Q: The target is formate dehydrogenase from Gammaproteobacteria, possibly a single domain of it.

Target sequence: MSSELDHLIKMINQIASNIAIGENDTVASEKVADHIRRFWAKSMKQQIISYVEQGGDQLQPAAIAAVRLLN

Starting nanobody, numbered sequentially rather than by an antibody scheme: QLQLVESGGGLVQAGGSLRLSCTASGSGYDYGWFRQGPGKEREFVAYITDDGRYTYYADSVKGRFTISRDNAKNTLYLQMNSLKSEDTAVYYCAAAPASGPFIFHVWGKGTRVTVSS

The predicted pose of the binder on its target:
């Protein structure tokens, strides 16, 4: 696992923790996905998408669901 | 209250170089550069973490632009090399808490870069 990918995993979990507070799972995943679409470079999104396709085991549920909405 | 002030914009010929600066007065922040070209939406350019350990770049600028920071001077830099006309934009610096990466709370007013062919 690359150190860049490890840090992307940490960041999306932190993003989910900050912007999904108090939301149901569907709204939380939509907010996280919208945030990543708006701010992340294509190569960053591609790395996290590939990680979820391989299982995504270090991601919070809201982050996994959000990444699946990026497809 | 954190304030961000950009400088260093100007007119430059294609193939040239320019360095942007952003004065920031806080610790515990990640920083980014964004840009908005004529008739376009604001887009991500570069990002650096509070501790400086990680940098991220938009694909269109990788290998040409370098983000850096000098914590002693509270200053963020964007070194722009091999400039192209498509790099013409207003460039903004932005700050996000290190605990909330890419969640930008504060934005500068921007500095204009024009790349002539």
């Amino acid at each position: 696992m690359s150190s860049e990918l490890d840090h992307l995993i940490k960041m999306i979990n932190q993003i989910a923790s900050n912007i999904a507070i108090g939301e149901n799972d569907t709204v939380a995943s939509e907010k996280v996905a919208d945030h990543i679409r708006r701010f992340w470079a294509k190569s960053m999104k591609q790395q996290i998408i590939s990680y979820v396709e391989q299982g995504g085991d270090q991601l919070q549920p809201a982050a996994i669901a959000a990444v699946r909405l990026l497809n | 209250q954190l304030q961000l002030v950009e400088s260093g914009g100007g007119l430059v010929q294609a193939g040239g170089s320019l360095r942007l600066s952003c004065t920031a007065s806080g610790s515990g922040y990640d920083y980014g550069w964004f840009r908005q070209g004529p008739g376009k939406e604001r887009e991500f350019v570069a990002y650096i973490t509070d501790d400086g350990r990680y940098t991220y770049y938009a694909d269109s600028v990788k290998g040409r632009f370098t983000i850096s920071r000098d914590n002693a001077k509270n200053t963020l830099y964007l070194q722009m090399n091999s400039l192209k006309s498509e790099d013409t934009a207003v460039y903004y610096c932005a700050a996000a808490p290190a605990s909330g990466p890419f969640i930008f709370h504060v934005w500068g007013k921007g500095t204009r870069v024009t790349v002539s062919s």

A: Every structure and effect discussed here is a computed prediction, with no lab measurement behind it.

Q: Should Ile103Tyr in the binder be considered a downgrade from the starting design?

A: Yes, a large predicted downgrade. Ile103, in the binder's CDR3 loop, rests against the target's Asn18 and Ile19, and with tyrosine there is no reliable bound structure. The long, polar-tipped ring probably fits poorly where a compact hydrocarbon sits. The starting design remains the parent, the best so far and the base for the next step.

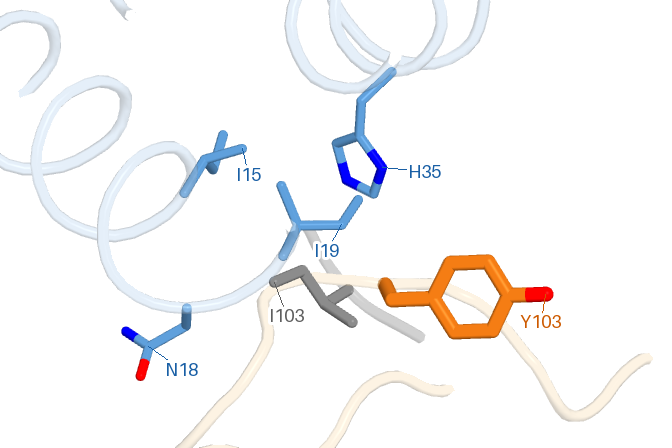
Ile103Tyr beside target Ile15, Asn18, Ile19 and His35, with the old side chain gray, the new one orange and target residues blue. Only one of the repeated predictions is pictured each time, with dashes for its possible hydrogen bonds; the text counts only contacts that most of the models share.

Q: How would Ser99Asn/Gly100Ala affect the interaction?

A: It is predicted to strengthen it, and both changes carry forward. Binder residue 99 hydrogen-bonds to target Asn18 through its backbone either way. Gly100 only grazes Asn18, whereas alanine packs against it. The added methyl may fill a gap and steady the loop, though neither change is tested alone.

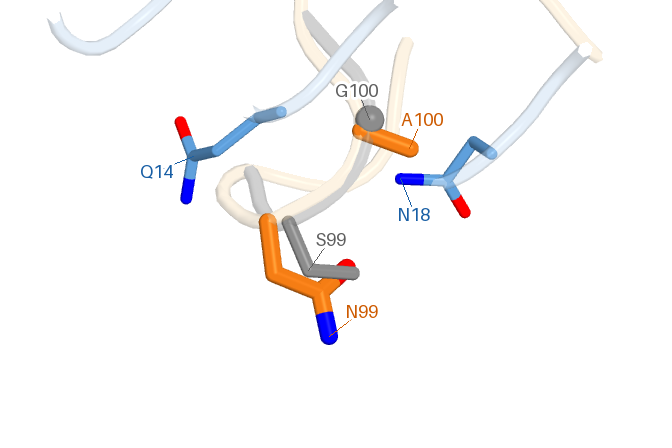
Ser99Asn/Gly100Ala with target Gln14 and Asn18.

Q: Say whether Thr49Tyr/Tyr54Asn raises binding.

A: It doesn't; predicted binding falls sharply. In the binder's CDR2 loop, Tyr54 lies against target His7, which Thr49 just brushes. The variant cannot be placed with confidence. Losing a ring against the histidine, crowding at 49, or both could be responsible.

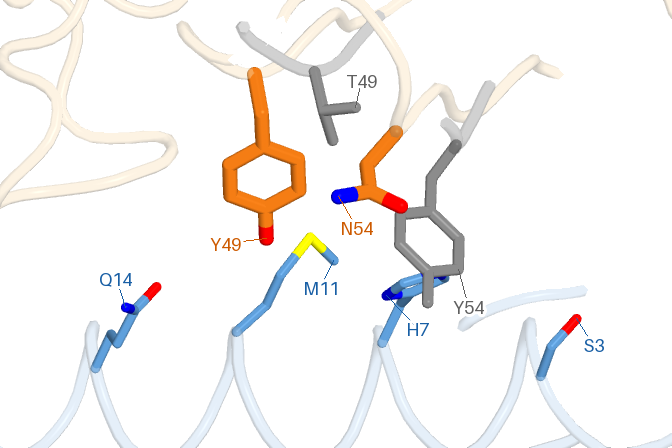
Thr49Tyr/Tyr54Asn with target Ser3, His7, Met11 and Gln14.

Q: Would Phe102Leu be preferred over the parent for engaging the target?

A: No, the parent is expected to bind better. The binder's Phe102 nestles among target Met11, Phe39, Trp40 and Met44, and its backbone hydrogen-bonds to target His35. Leucine keeps that bond but loses Phe39 and Met44, suggesting it underfills this hydrophobic pocket. Nearby, binder Ile103 trades target Asn18 for His35, and binder Trp107 picks up Phe39.

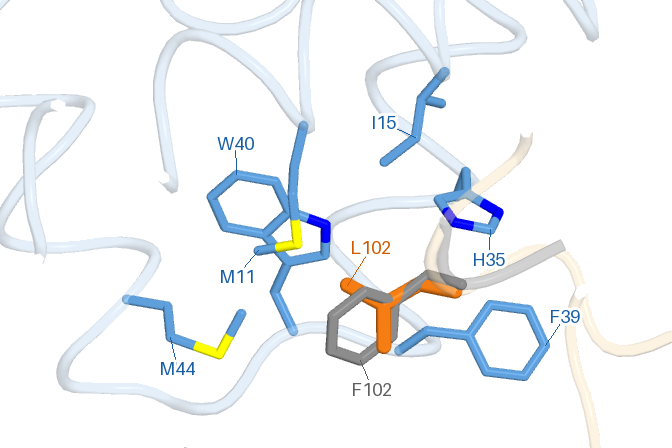
Phe102Leu among target Met11, Phe39, Trp40 and Met44.

Q: Is Asn99Ser/Phe102Met a downgrade?

A: No, essentially a lateral move in the prediction, so the parent stays. Both positions keep their backbone hydrogen bonds. Methionine holds target Phe39 and Trp40 but lets go of Met11 and Met44, and binder Asp59 loses its bond to target Ser43. Flexible, sulfur-bearing methionine may suit the two rings well enough to compensate, although the paired change clouds that reading.

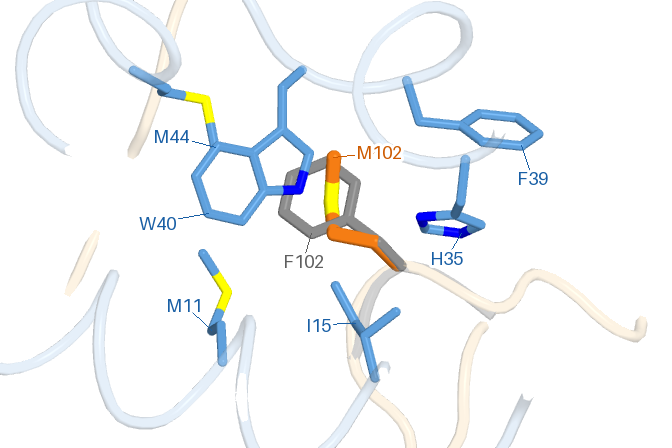
Phe102Met among target Met11, Phe39, Trp40 and Met44.

Q: What would Pro101Ile do to the interaction?

A: It would greatly weaken it, as modelled. The binder's Pro101 sits against target Met11 and Gln14, and isoleucine yields no trustworthy complex. Both are nonpolar, so proline's compact ring and its restraint on the backbone probably matter more than hydrophobicity alone.

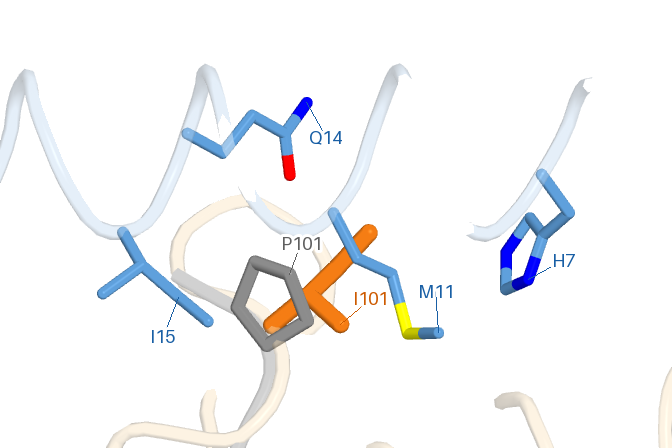
Pro101Ile with target His7, Met11, Gln14 and Ile15.

Q: Does Phe102Tyr raise binding?

A: It doesn't; it lowers computed binding drastically. Phenylalanine fits among the target's methionines and aromatic rings, yet one added hydroxyl leaves no dependable binding arrangement. A likely reason is the cost of burying that polar group without a hydrogen-bond partner.

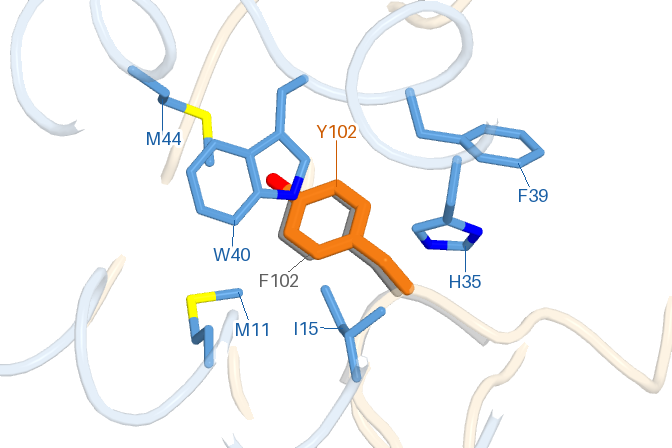
Phe102Tyr among target Met11, Ile15, Phe39, Trp40 and Met44.

Q: Would Phe102Trp be preferred over the parent?

A: Yes, it is predicted to bind better and becomes the parent. Tryptophan keeps the packing with target Met11, Phe39, Trp40 and Met44 and the backbone bond to His35, and it also reaches target Ile15. Its broader double ring seems to fill the pocket more completely while remaining mostly nonpolar.

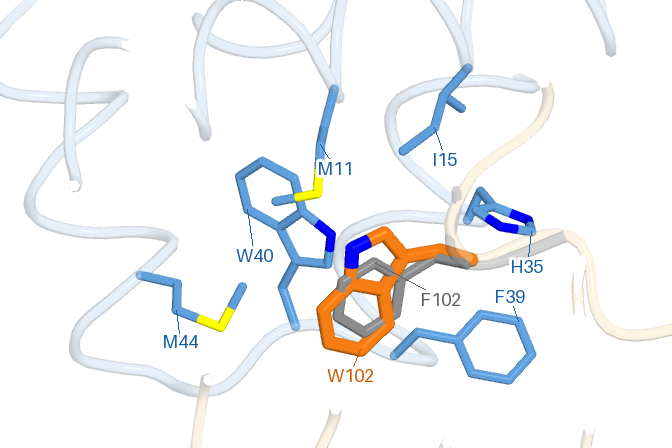
Phe102Trp among target Met11, Ile15, His35, Phe39, Trp40 and Met44.

Q: Should Tyr47Trp/Tyr54Pro/Tyr56Lys count as a downgrade?

A: Yes, a severe one by prediction, with no credible docking. In the parent, Tyr47 skims target Met11, Tyr54 meets target His7, and Tyr56 spreads over target Glu4, His7, Leu8, Met11 and Met44. Lysine would put a charge on that largely nonpolar patch, proline could distort CDR2, and tryptophan adds bulk, but their effects cannot be separated.

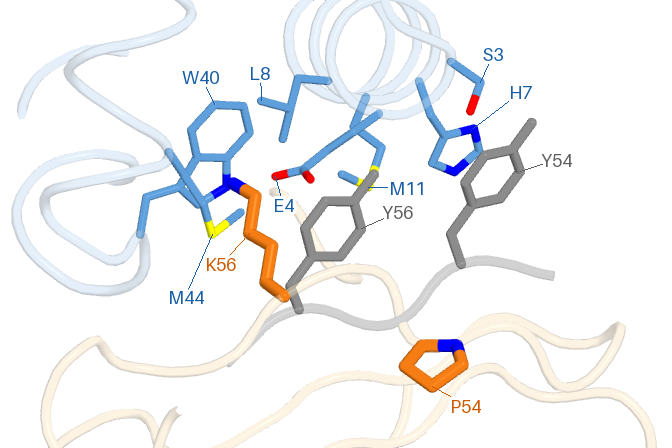
Tyr56Lys and Tyr54Pro, laid onto the parent's pose, with target Glu4, His7, Leu8, Met11 and Met44.

Q: How would Phe104Ala alter the interaction?

A: It is expected to weaken it greatly. The binder's Phe104 leans on target Phe39, and with alanine the binder's placement becomes uncertain. A methyl presumably cannot replace that ring-to-ring packing, so even a residue with a single partner can matter a great deal.

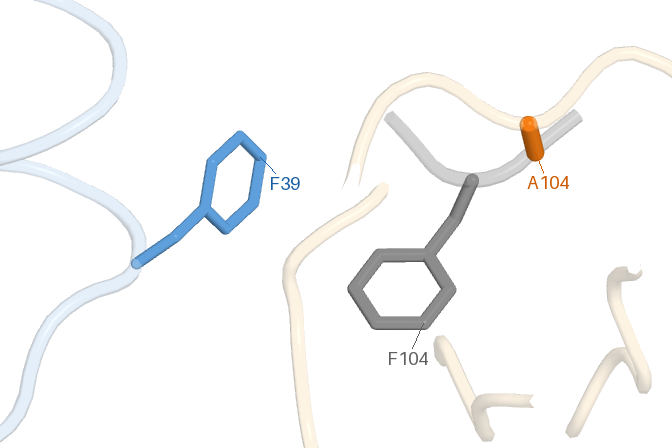
Phe104Ala beside target Phe39.

Q: Say whether Asp50Trp/Ala98Pro/His105Phe raises binding.

A: It does in the prediction, and all three join the parent. Binder positions 50 and 105 have no consistent target contact before or after, and 98 only grazes target Gln14 either way. The contacts don't explain the gain. An effect on loop shape is conceivable, but no single change can be credited.

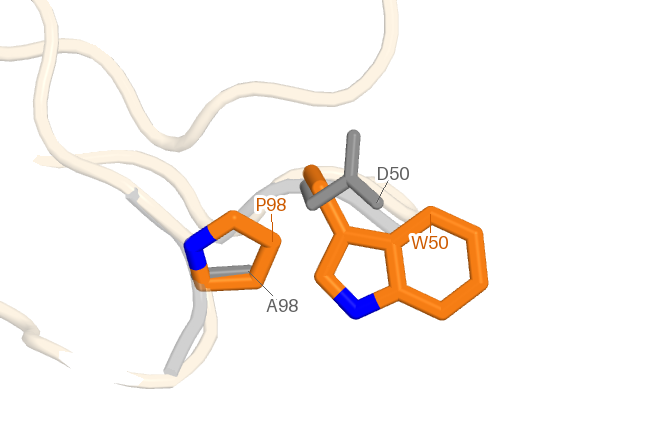
Ala98Pro and Asp50Trp, with no target residue near enough to draw.

Q: Would Tyr56Ser/Trp102Met be preferred for engaging the target?

A: No, the parent is modelled to bind far better, and the variant finds no convincing position. Tyr56 packs broadly and hydrogen-bonds to target His7, while Trp102 fills the pocket. Both cover target Met11 and Met44, so shrinking them together probably strips that surface, even though methionine at 102 is tolerated in an earlier step.

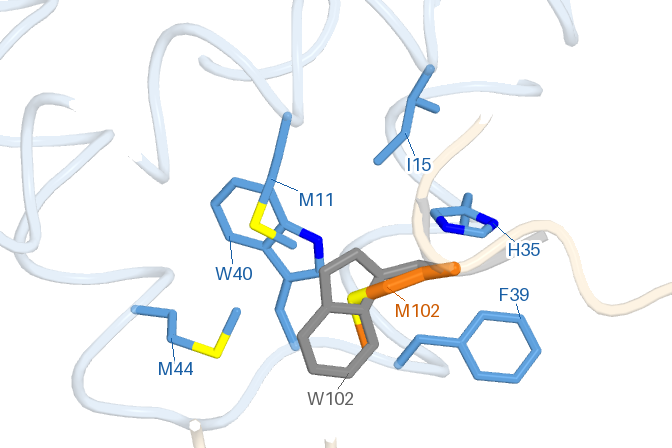
Trp102Met among target Met11, Ile15, Phe39, Trp40 and Met44.

Q: Is Phe104Val a downgrade from the parent?

A: Yes, a large computed downgrade. The parent's ring meets target Phe39, whereas valine, like alanine, gives no reliable complex. Together they suggest that a small hydrophobic group is insufficient, and that the position needs phenylalanine's reach or flat aromatic face.

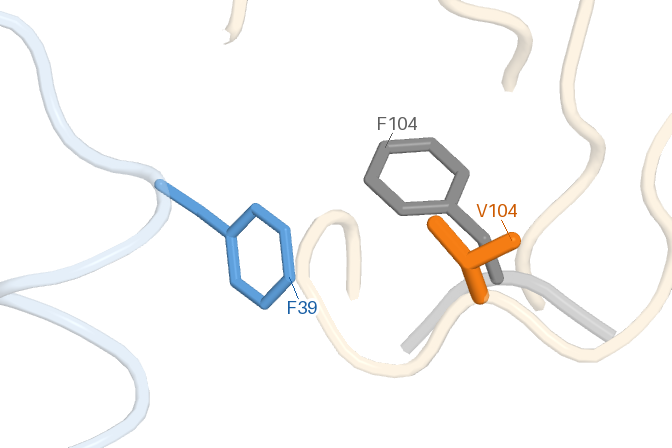
Phe104Val beside target Phe39.

Q: How would Asn99Ala/Trp102Thr affect the interaction?

A: It is predicted to weaken it substantially. Ala99 retains the backbone bond to target Asn18. Thr102 keeps its own to target His35 and adds hydrogen bonds to His35 and Trp40, but packs only against Trp40. Binder Ile103 shifts from target Asn18 to Ile15 and His35, binder Trp107 meets target Phe39, and binder Asp59 loses both bonds to target Ser43. The new polar contacts apparently cannot repay the lost packing, though the change at 99 may contribute.

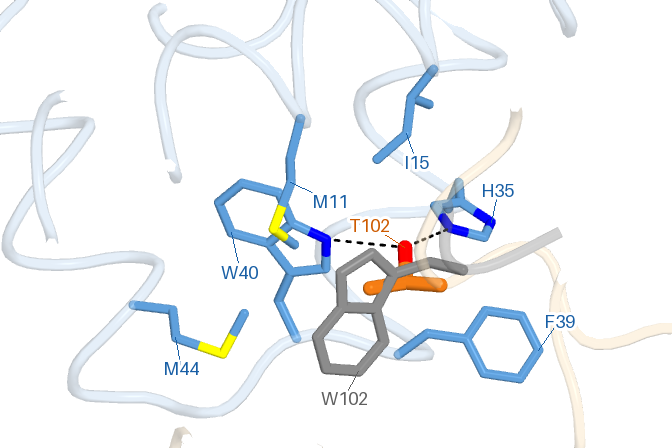
Trp102Thr among target Met11, His35, Phe39 and Trp40.

Q: Does Thr49Tyr/Ile103Arg raise binding?

A: It doesn't; expected binding drops steeply, with no well-defined complex. Tyrosine adds bulk where Thr49 brushes target His7, and arginine brings a long, charged chain where Ile103 meets target Asn18 and Ile19. Either could disrupt the fit.

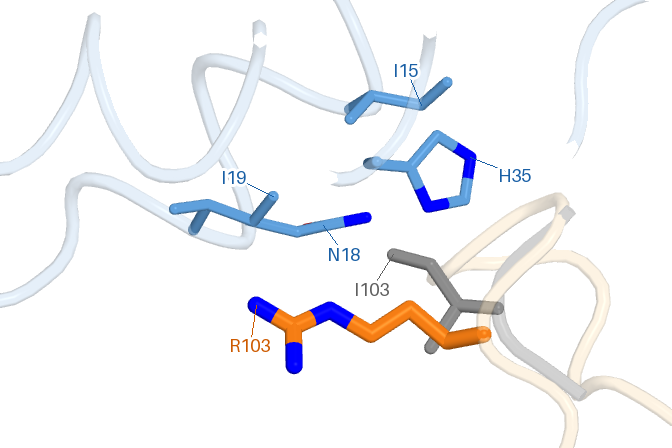
Ile103Arg with target Ile15, Asn18, Ile19 and His35.

Q: Would Thr49Tyr/Tyr54Thr be preferred over the parent?

A: No, the parent binds far better by prediction, and the variant's placement is unresolved. Again a small polar residue replaces the ring against target His7 while position 49 grows. Every variant with Thr49Tyr fares badly, but each also alters a packing residue, so its own cost is unknown.

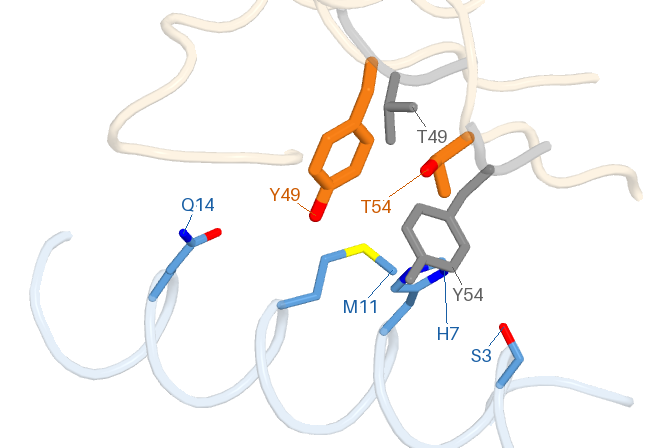
Thr49Tyr/Tyr54Thr with target Ser3, His7, Met11 and Gln14.

Q: Should Pro101Met/Ile103Thr be considered a downgrade?

A: Yes, a major predicted downgrade, without a dependable bound structure. Methionine may loosen the turn where Pro101 meets target Met11 and Gln14, and threonine offers less hydrocarbon than Ile103 to target Asn18 and Ile19. The step doesn't show which matters more.

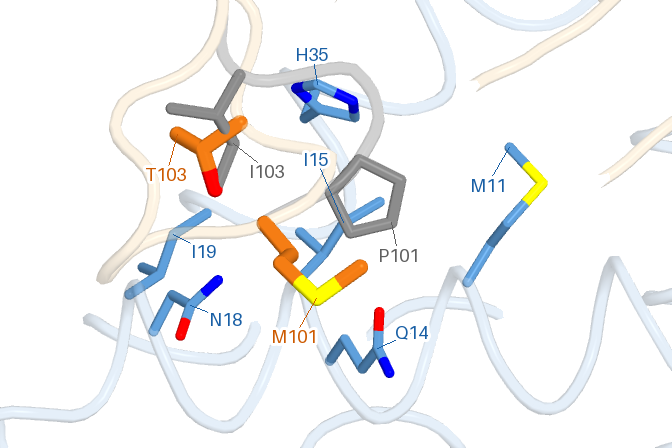
Pro101Met/Ile103Thr with target Met11, Gln14, Asn18 and Ile19.

Q: What would Ala100Glu do to the interaction?

A: It would weaken it greatly, as computed. Glutamate packs against target Asn18 just as alanine does, so the contacts alone don't account for this. A larger, charged group may be costly so close to the target helix, where it could lose some of its surrounding water.

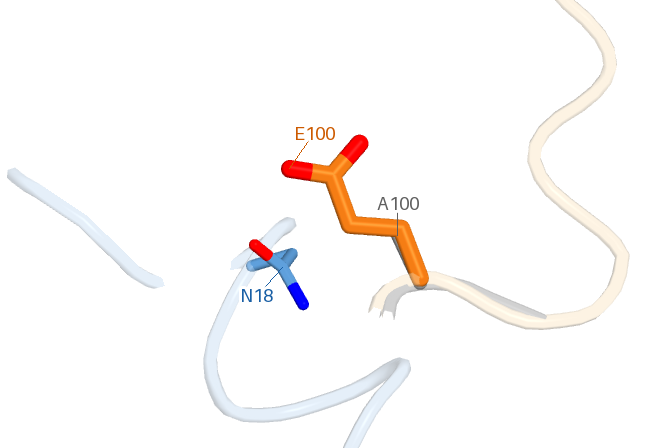
Ala100Glu beside target Asn18.

Q: Say whether Ile103Ala raises binding.

A: It doesn't; modelled binding is much lower. Alanine gives up target Asn18 and Ile19 and merely skims His35. Binder Trp102 loses target Ile15 and gains packing with His35, while binder Phe44 picks up target Phe39. Isoleucine thus seems both to cover its own patch and to help seat the neighboring tryptophan.

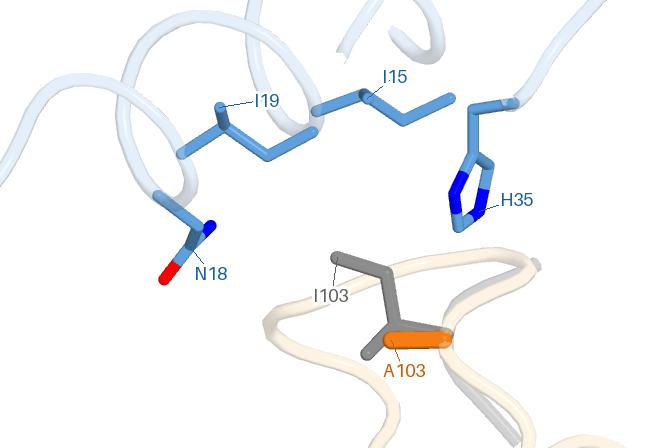
Ile103Ala with target Ile15, Asn18, Ile19 and His35.

Q: Which design is best overall?

A: The one carrying Asp50Trp/Ala98Pro/Ser99Asn/Gly100Ala/Phe102Trp/His105Phe. It is predicted to bind far better than the start, with a confidently modelled interface.

Its sequence: QLQLVESGGGLVQAGGSLRLSCTASGSGYDYGWFRQGPGKEREFVAYITWDGRYTYYADSVKGRFTISRDNAKNTLYLQMNSLKSEDTAVYYCAAAPPNAPWIFFVWGKGTRVTVSS

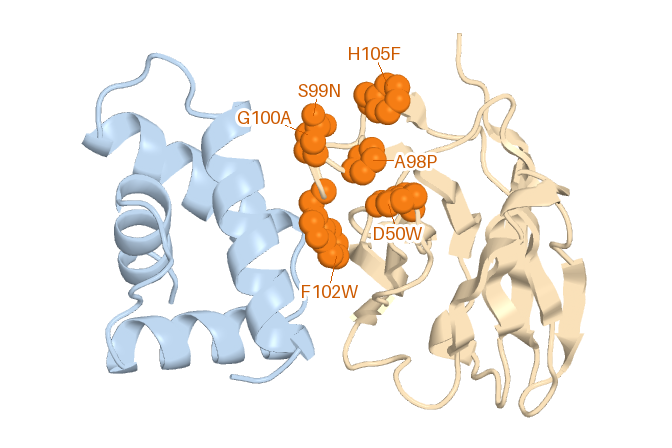
The whole final complex, with the target pale blue, the binder pale orange and side chains that differ from the start as orange spheres.

Q: What does this target want from a binder?

A: The predictions favor a large, mostly nonpolar side chain at binder position 102, filling the target pocket of Met11, Ile15, Phe39, Trp40 and Met44. Tryptophan does best of those tried. Around it, they favor a small alanine at 100 against target Asn18, proline at 101 against Met11 and Gln14, isoleucine at 103 against Asn18 and Ile19, and phenylalanine at 104 against Phe39. Position 99 bonds through its backbone with each side chain tried.

They also favor keeping binder Tyr54 and Tyr56 around target His7, though that evidence comes from combined changes, and Trp50, Pro98 and Phe105 are supported only as a set. The binder's framework adds untested contacts: Phe34 with target Phe39, Phe44 with target Ala41, and Asp59 and Lys62 with target Ser43.

In the binder, the predictions argue against tyrosine, leucine and probably small polar residues at 102, glutamate at 100, giving up proline at 101, a much larger or smaller residue at 103, and shrinking 104.